Researcher: A glycine in a loop, with no side chain to shield its backbone, marks the site on this target, a HicB-like antitoxin domain-containing protein from Pannonibacter. The binder is a nanobody.

The target sequence is: MIRYVAFLHQDEGPGYGISFPDFPGCISAGDTLDEAIQMGTEALGFHTEVMREYGEVIPAPRDLDAILADESLAEWREGATFTHVPLIMDKGA

The starting design is: QLQLVESGGGLVQAGGSMRLSCAASRNIADYPVGWHRQAPGKQRELVAKIYRELTMYADSVKGRFTISRDNTKNTVYLQMNSLKVEDTAVYYCAAEDDRRAKFYWGQGTQVTVSS

Backbone model:
């Protein structure tokens, strides 16, 4: 199962935001950590489905070590908790 | 500080059309921008989202709603056609700062679809 690194942030407001460094523009949120991960998993599937419709290449996942070494992501990962989220493809997409 | 202001809501008969606008206080060309809606007693749901050249739609509005933007006006639009009573909700504009996984929300605009 293909998995991508996700960043989880707890903002000043309620709940958690989730974003994907391999997928700029793919973001979601939830009132709890588990909900944010669930909503992020759905958002990732949705985002990649749309990318395929537009003929865009789905990037290969970077592992956490590569993400942590990428200085262009320093501000993005600041204050984040990291997790891995599966790309769900079992609908034959 | 990013501020978003929705406008264009109101009362419309089923089958009608309406255009919502989301004006931003500064440049949002590089932000994903989405329209969400919340009906009474329901959870807020994503309706449409635009990021660069990608547009995304919930299944319930696909083919009826079109999201677009005018970066010269820092404004995102939602064109809603073939409106149904089920589309009645408060519609919120959100800009997404994926660098911080943070949403900037507008105050919402009411859309009421009568049969």
């Amino acid at each position: 199962m293909i998995r991508y690194v996700a960043f989880l942030h707890q903002d000043e407001g309620p709940g958690y935001g989730i974003s994907f460094p391999d997928f700029p523009g793919c973001i979601s949120a939830g009132d709890t950590l588990d909900e944010a991960i669930q909503m992020g998993t759905e958002a990732l599937g949705f985002h990649t489905e749309v990318m395929r419709e537009y003929g865009e290449v789905i990037p290969a996942p970077r592992d956490l070590d590569a993400i942590l070494a990428d200085e262009s992501l320093a501000e993005w990962r600041e204050g984040a908790t990291f997790t891995h989220v599966p790309l769900i493809m079992d609908k034959g997409a | 500080q990013l501020q978003l202001v929705e406008s264009g809501g109101g009362l419309v008969q089923a089958g009608g059309s309406m255009r919502l606008s989301c004006a931003a206080s500064r440049n949002i060309a590089d932000y994903p921008v989405g329209w969400h809606r919340q009906a009474p007693g329901k959870q807020r749901e994503l309706v449409a989202k635009i990021y660069r050249e990608l547009t995304m739609y919930a299944d319930s509005v696909k083919g009826r709603f079109t999201i677009s933007r005018d970066n010269t006006k820092n404004t995102v639009y939602l064109q809603m056609n073939s409106l149904k009573v089920e589309d009645t909700a408060v519609y919120y504009c959100a800009a997404e700062d994926d660098r911080r996984a943070k949403f900037y929300w507008g105050q919402g605009t009411q859309v009421t679809v009568s049969s």

How do they meet?

Modeller: That glycine is the target's Gly25, and all three CDR loops touch it. CDR2 also lies against helical residues of the target, Phe46, Val50 and Tyr54, while CDR3 reaches its strands and Trp76. All structures and effects on binding here are computed, not measured. Numbering is sequential along each chain, with no antibody scheme, and each mutation is made on the template, the best design so far.

Researcher: What happens with histidine in place of the binder's Tyr51, in CDR2?

Modeller: It brings a large predicted loss. Tyrosine rests against the target's Pro24 and Gly25, whereas the histidine variant cannot be placed reliably. Aromatic rings stack well on proline, and the smaller, more polar ring probably covers this loop less well.

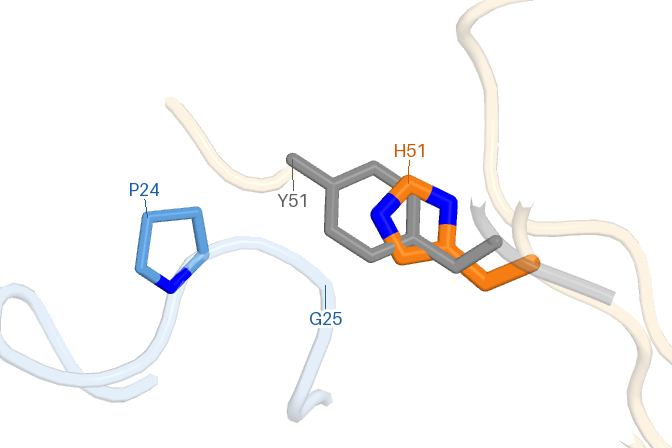
Histidine (orange) in place of the binder's Tyr51 (gray), with the target's Pro24 and Gly25 in blue. These views use one predicted model apiece and draw its polar contacts as dashes; the text goes by what most predictions agree on, which may be fewer bonds.

Researcher: And glutamate in place of Asp98, in CDR3?

Modeller: The prediction is essentially unchanged, and the template keeps aspartate. Both acids hydrogen-bond to the backbone of the target's Gly25, lean on its Trp76 and bond to that tryptophan through their own backbone. Glutamate gives up a backbone bond to the target's Ser19 but reaches Pro24, which may even things out.

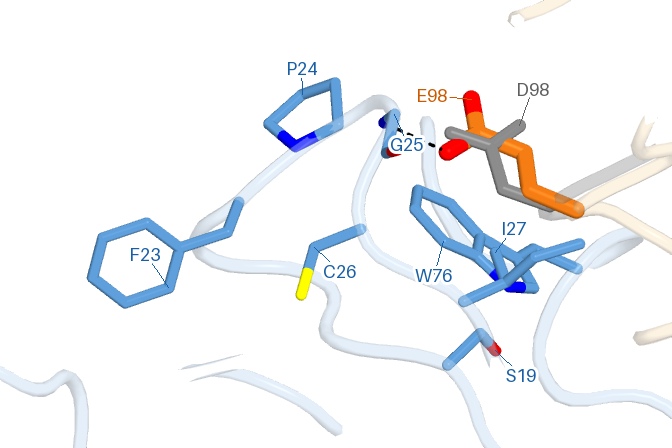
Glutamate in place of Asp98, with target residues including Ser19, Pro24, Gly25 and Trp76.

Researcher: What about methionine in place of the same Asp98?

Modeller: A large loss is predicted. No dependable pose emerges to replace aspartate's contacts with the target's Ser19, Gly25 and Trp76. Since the longer glutamate is tolerated, the missing carboxylate, a good acceptor for backbone hydrogen bonds, is a likelier cause than length.

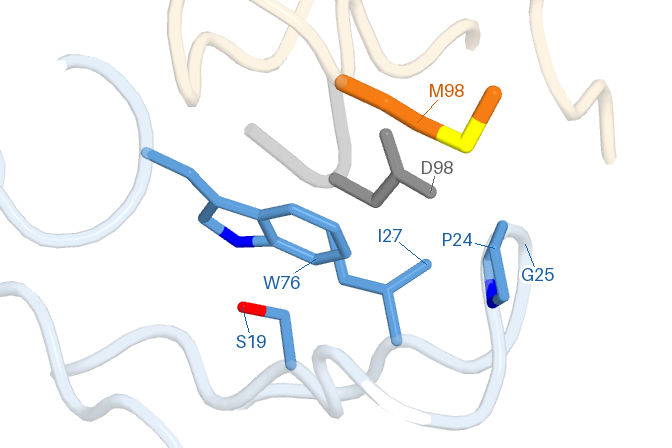
Methionine in place of Asp98, overlaid on the template's pose beside the target's Ser19, Gly25 and Trp76.

Researcher: How does glutamine in place of Glu96, also in CDR3, fare?

Modeller: It gives a large predicted loss. Glutamate lies against the target's Ile27, and with glutamine the binding arrangement becomes uncertain. The two are nearly the same shape, so the charge may matter, though that packing contact does not show why.

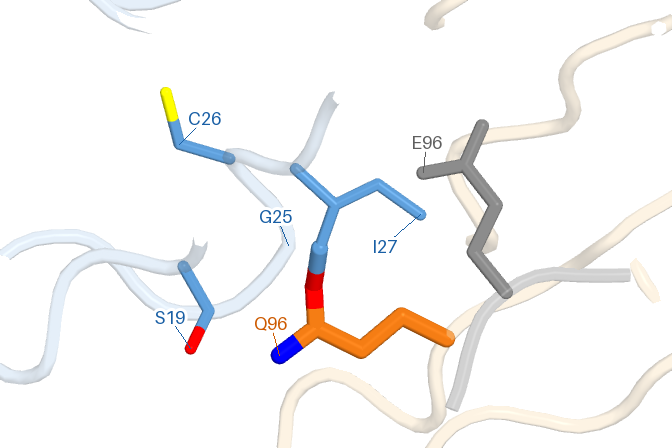
Glutamine in place of Glu96, near the target's Ser19, Gly25, Cys26 and Ile27.

Researcher: Further along CDR3, what does lysine in place of Arg100 do?

Modeller: It makes no appreciable difference to predicted binding, so arginine stays. The salt bridge to the target's Glu75 goes, and lysine only grazes its His9 and Asp11. Elsewhere, binder Asp98 settles against target Gly25, and binder Leu54 leaves target Val50. That particular bridge seems dispensable, at least while a positive charge remains near these acids.

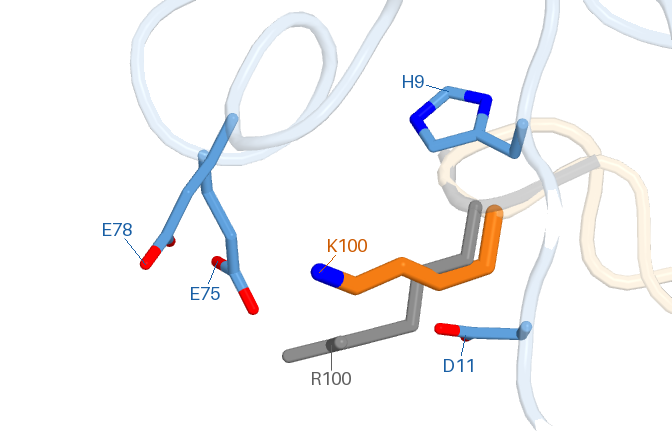
Lysine in place of Arg100, with the target's His9, Asp11, Glu75 and Glu78.

Researcher: And threonine in place of the binder's Asp98?

Modeller: The result is a large predicted loss. Aspartate's hydrogen bonds to the target's Ser19, Gly25 and Trp76 give way to a pose too uncertain to read. Threonine can hydrogen-bond but is neutral and branched, which suggests that polarity alone cannot stand in for an acid here.

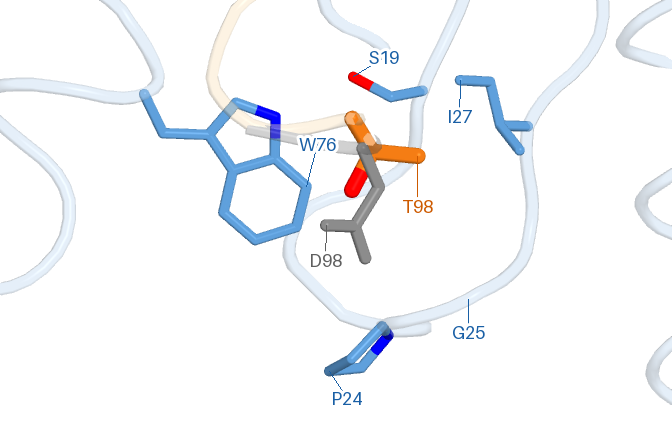
Threonine in place of Asp98, overlaid on the template's pose near the target's Ser19, Gly25 and Trp76.

Researcher: What comes of aspartate in place of the binder's Glu96?

Modeller: Predicted binding suffers a large loss. The charge is kept, but the variant has no trustworthy placement, and a shorter side chain may not reach the target's Ile27 as glutamate does. Taken with the glutamine trial, this implies that both length and charge count.

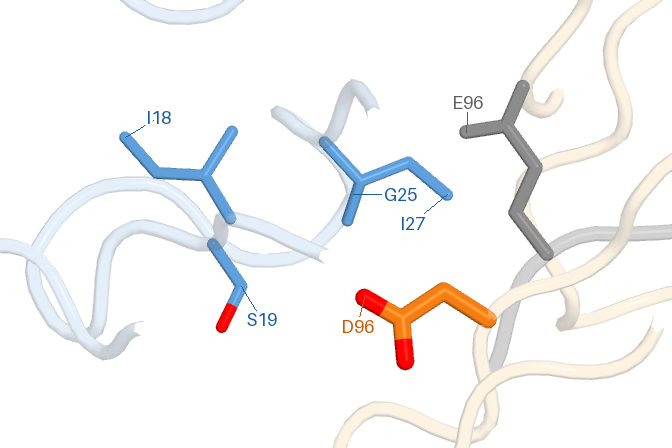
Aspartate in place of Glu96, with the target's Ile18, Ser19, Gly25 and Ile27.

Researcher: In CDR2, how about aspartate in place of Met56?

Modeller: That is a large predicted loss. Methionine nestles against the target's Phe46 and Val50, a hydrophobic patch, while the aspartate variant finds no convincing pose. Burying a short, charged group there would probably cost its hydration and return little packing.

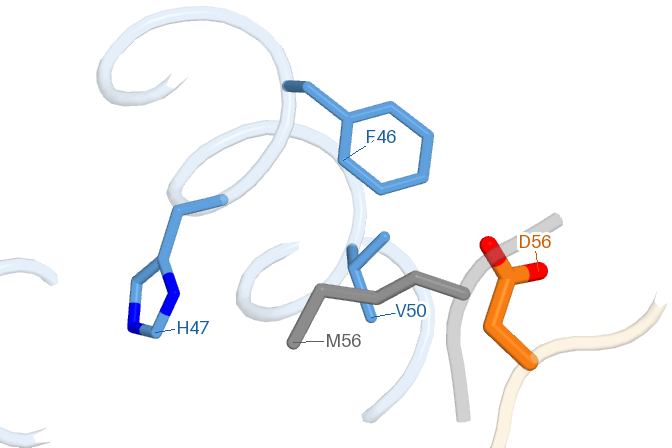
Aspartate in place of Met56, beside the target's Phe46, His47 and Val50.

Researcher: And leucine in place of Lys49, in the same loop?

Modeller: A loss is predicted, though a more moderate one. Lysine donates a hydrogen bond to the backbone of the target's Gly25. The variant's pose is unresolved, but leucine's side chain has no donor, so losing that bond is a plausible cause.

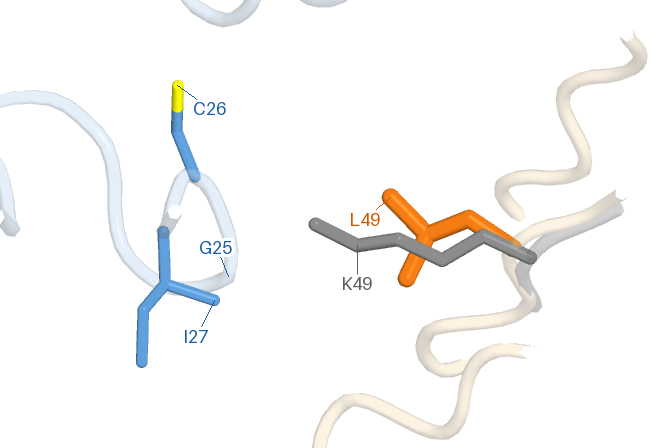
Leucine in place of Lys49, overlaid on the template's pose by the target's Gly25, Cys26 and Ile27.

Researcher: What does isoleucine in place of Thr55, in CDR2, do?

Modeller: It yields a large predicted gain and becomes the template. Threonine hydrogen-bonds to the target's Tyr54, and isoleucine bonds to it through the binder's backbone, so no hydroxyl is needed. The binder's framework Leu46 now meets target Phe46, its Asp98 presses on target Gly25, and its Arg100 forms a salt bridge with target Asp11, although its Leu54 leaves target Val50. The benefit may come from a resettling of the whole interface, since the new side chain shows no packing of its own on the target.

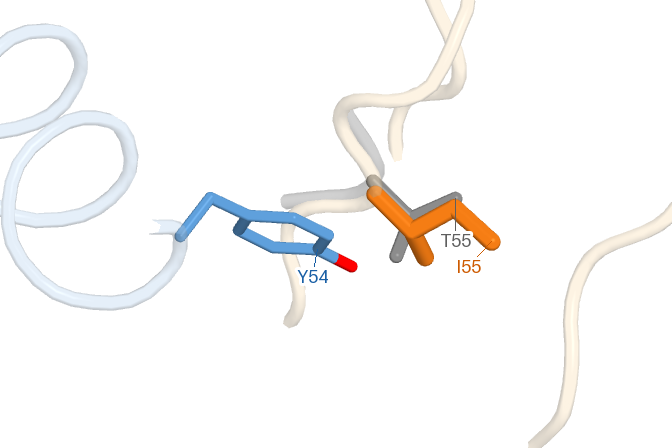
Isoleucine in place of Thr55, with the target's Tyr54.

Researcher: What about aspartate in place of the binder's Ala29, in CDR1?

Modeller: Against the new template, it is a large predicted loss. Neither residue keeps in touch with the target, so direct contacts do not explain it. Binder Arg100 loses its bridge to target Asp11 while binder Leu54 regains target Val50, hinting at an indirect shift.

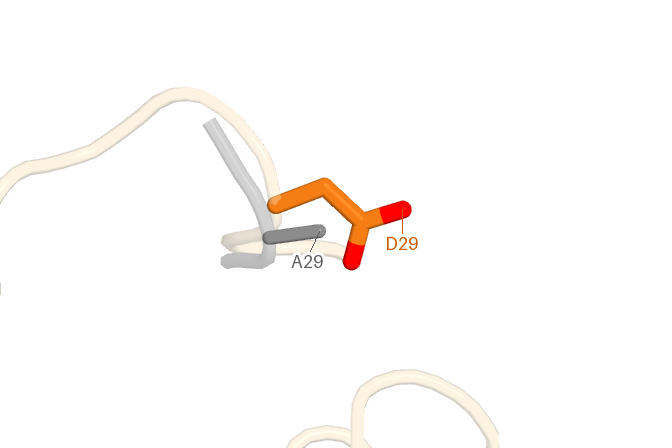
Aspartate in place of the binder's Ala29, with no target residue near enough to draw.

Researcher: And glycine in place of Ala101, in CDR3?

Modeller: This mutation produces a large predicted loss. Alanine fits against the target's Gly17 and Ile18, whereas glycine merely brushes its His9, Gly17 and Ile27. Binder Asp98 picks up target Ile27, but the contacts that binder Leu46, Asp98 and Arg100 gained with Ile55 disappear. The methyl group probably both fills a small space on the strand and steadies the loop.

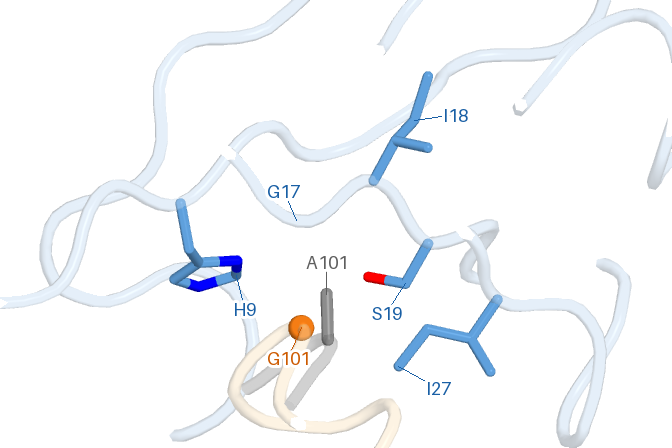
Glycine in place of Ala101, with target residues including His9, Gly17, Ile18 and Ile27.

Researcher: How does glycine in place of Pro32, in CDR1, turn out?

Modeller: There is a predicted gain, and Gly32 joins Ile55 in the template. Proline touches the target's Gly25, while glycine makes no lasting contact, so the contacts offer no explanation. Removing the rigid ring might let neighbouring binder residues sit more comfortably around the target's loop.

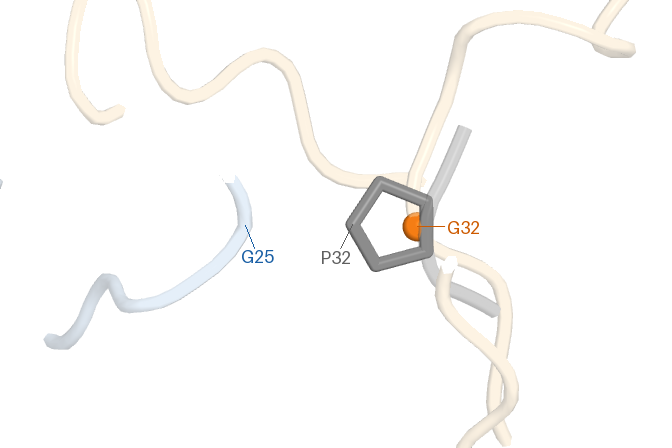
Glycine in place of Pro32, next to the target's Gly25.

Researcher: What follows from leucine in place of Arg99, in CDR3?

Modeller: A predicted loss follows. In this template arginine lies along the target's Glu75 and Trp76 and forms a salt bridge with that glutamate; leucine keeps only the packing. Binder Asp98 also loses its bond to target Ser19 and its packing against Gly25, while binder Arg100 trades a bond to the target's Glu75 backbone for contact with His9 and Asp11. The charge probably helps hold this stretch in position.

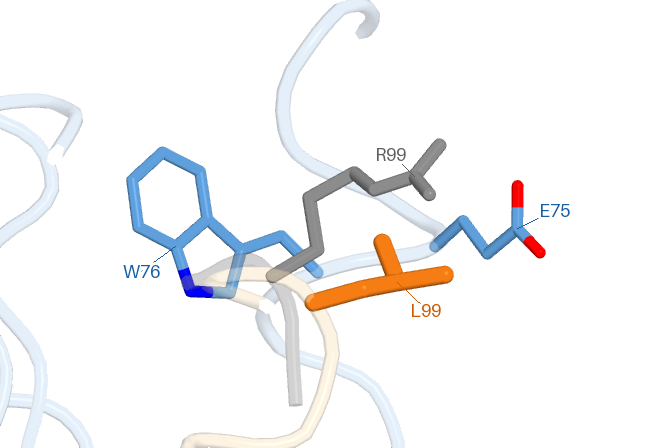
Leucine in place of Arg99, against the target's Glu75 and Trp76.

Researcher: And methionine in place of Phe103, in CDR3?

Modeller: The prediction is a large loss. Phenylalanine spans the target's Ile27, Ser28 and Ala29, but methionine misses that alanine. Binder Arg100 also gives up its bridge to target Asp11 and its bonds to the target's backbone, bridging to Glu75 instead. A broad, flat ring likely covers this strand better than a flexible chain.

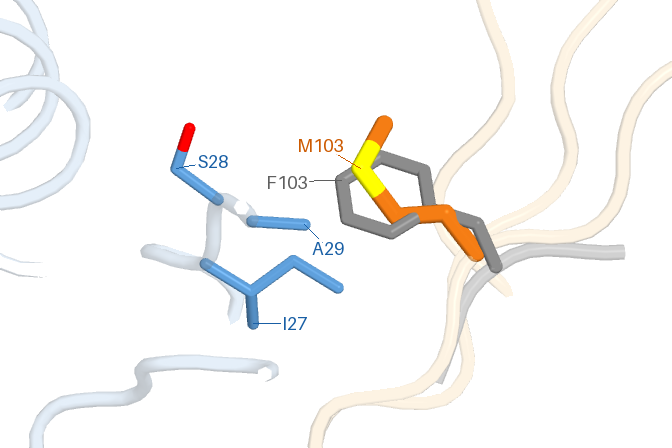
Methionine in place of Phe103, over the target's Ile27, Ser28 and Ala29.

Researcher: What about isoleucine in place of that Phe103?

Modeller: It too shows a large predicted loss. Isoleucine holds the target's Ile27 and Ser28 but falls short of its Ala29. Binder Ala101 gains target His9, while binder Arg100 loses its bonds to the backbone of target Glu75 and Glu78. Both trials suggest that hydrophobicity without the ring's reach is not enough.

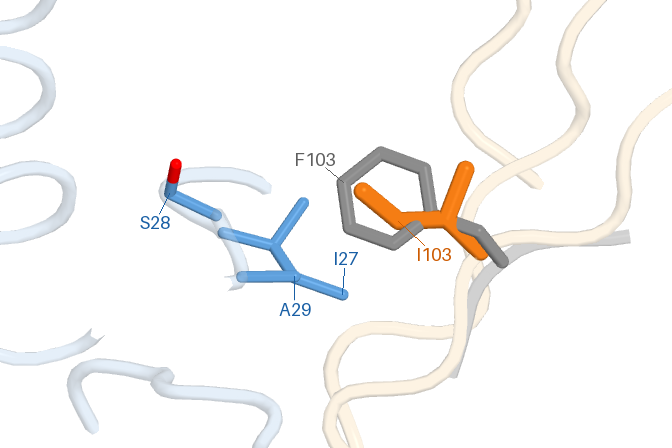
Isoleucine in place of Phe103, over the target's Ile27, Ser28 and Ala29.

Researcher: How does methionine in place of the binder's Arg99 do?

Modeller: It incurs a large predicted loss. Like leucine, it still lies against the target's Glu75 and Trp76 but cannot form the salt bridge. Binder Leu46 also parts from target Phe46, and binder Arg100 from target Asp11 and the Glu75 backbone. Missing charge plausibly underlies both losses, though it does not explain why methionine fares worse.

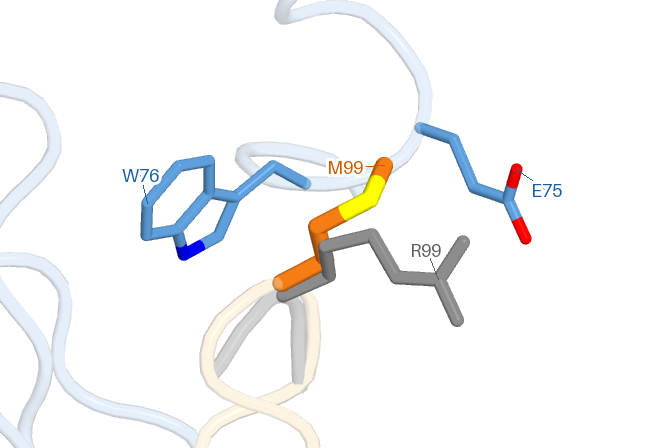
Methionine in place of Arg99, with the target's Glu75 and Trp76.

Researcher: And asparagine in place of the binder's Arg100?

Modeller: Here the predicted loss is large. Arginine bridges to the target's Asp11 and hydrogen-bonds to the backbone of its Glu75 and Glu78, whereas asparagine just skims its His9. Binder Lys102 also loses a salt bridge with target Glu12. Given that lysine is tolerated in the starting design, a long, positive side chain seems to be what matters.

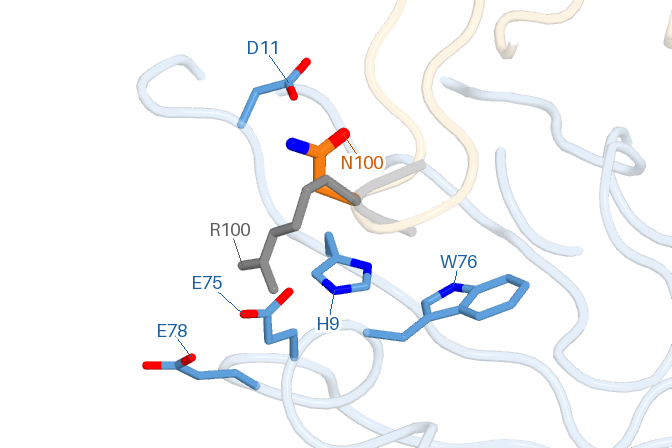
Asparagine in place of Arg100, with the target's His9, Asp11, Glu75, Trp76 and Glu78.

Researcher: Which design comes out best overall?

Modeller: The one with isoleucine in place of Thr55 and glycine in place of Pro32. It shows a large predicted gain over the start, and its interface is modelled with confidence.

Its sequence is: QLQLVESGGGLVQAGGSMRLSCAASRNIADYGVGWHRQAPGKQRELVAKIYRELIMYADSVKGRFTISRDNTKNTVYLQMNSLKVEDTAVYYCAAEDDRRAKFYWGQGTQVTVSS

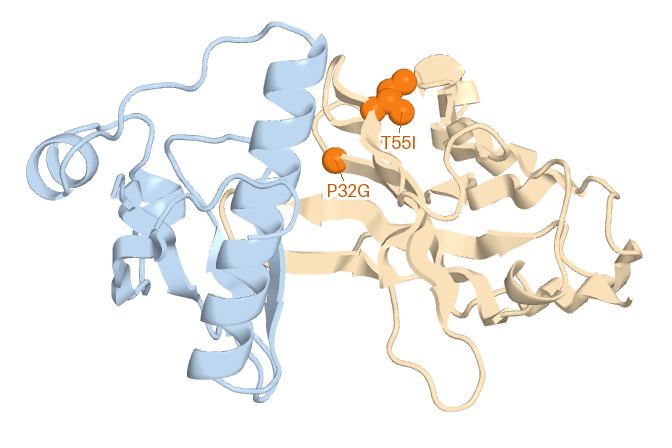
The whole final complex, with the target pale blue, the binder pale orange and the side chains that differ from the start as orange spheres.

Researcher: So what does this target want from a binder?

Modeller: Around the target's Pro24, Gly25 and Ile27, the predictions favor a binder with tyrosine at 51, a hydrogen-bond donor such as lysine at 49, either acid at 98 and specifically glutamate at 96. Glycine is preferred to proline at nearby binder position 32.

Against the target's Phe46, Val50 and Tyr54, they favor a hydrophobic face: methionine at binder position 56 and isoleucine at 55, whose backbone supplies the hydrogen bond. On the target's strands, they favor the small methyl group of binder Ala101 and the full ring of binder Phe103. Toward the target's acidic Asp11 and Glu75, they favor long, positive side chains at binder positions 99 and 100.

They argue against neutral replacements at binder positions 96, 98, 99 and 100, aspartate at 29, 56 or 96, leucine at 49, histidine at 51, glycine at 101 and non-aromatic side chains at 103.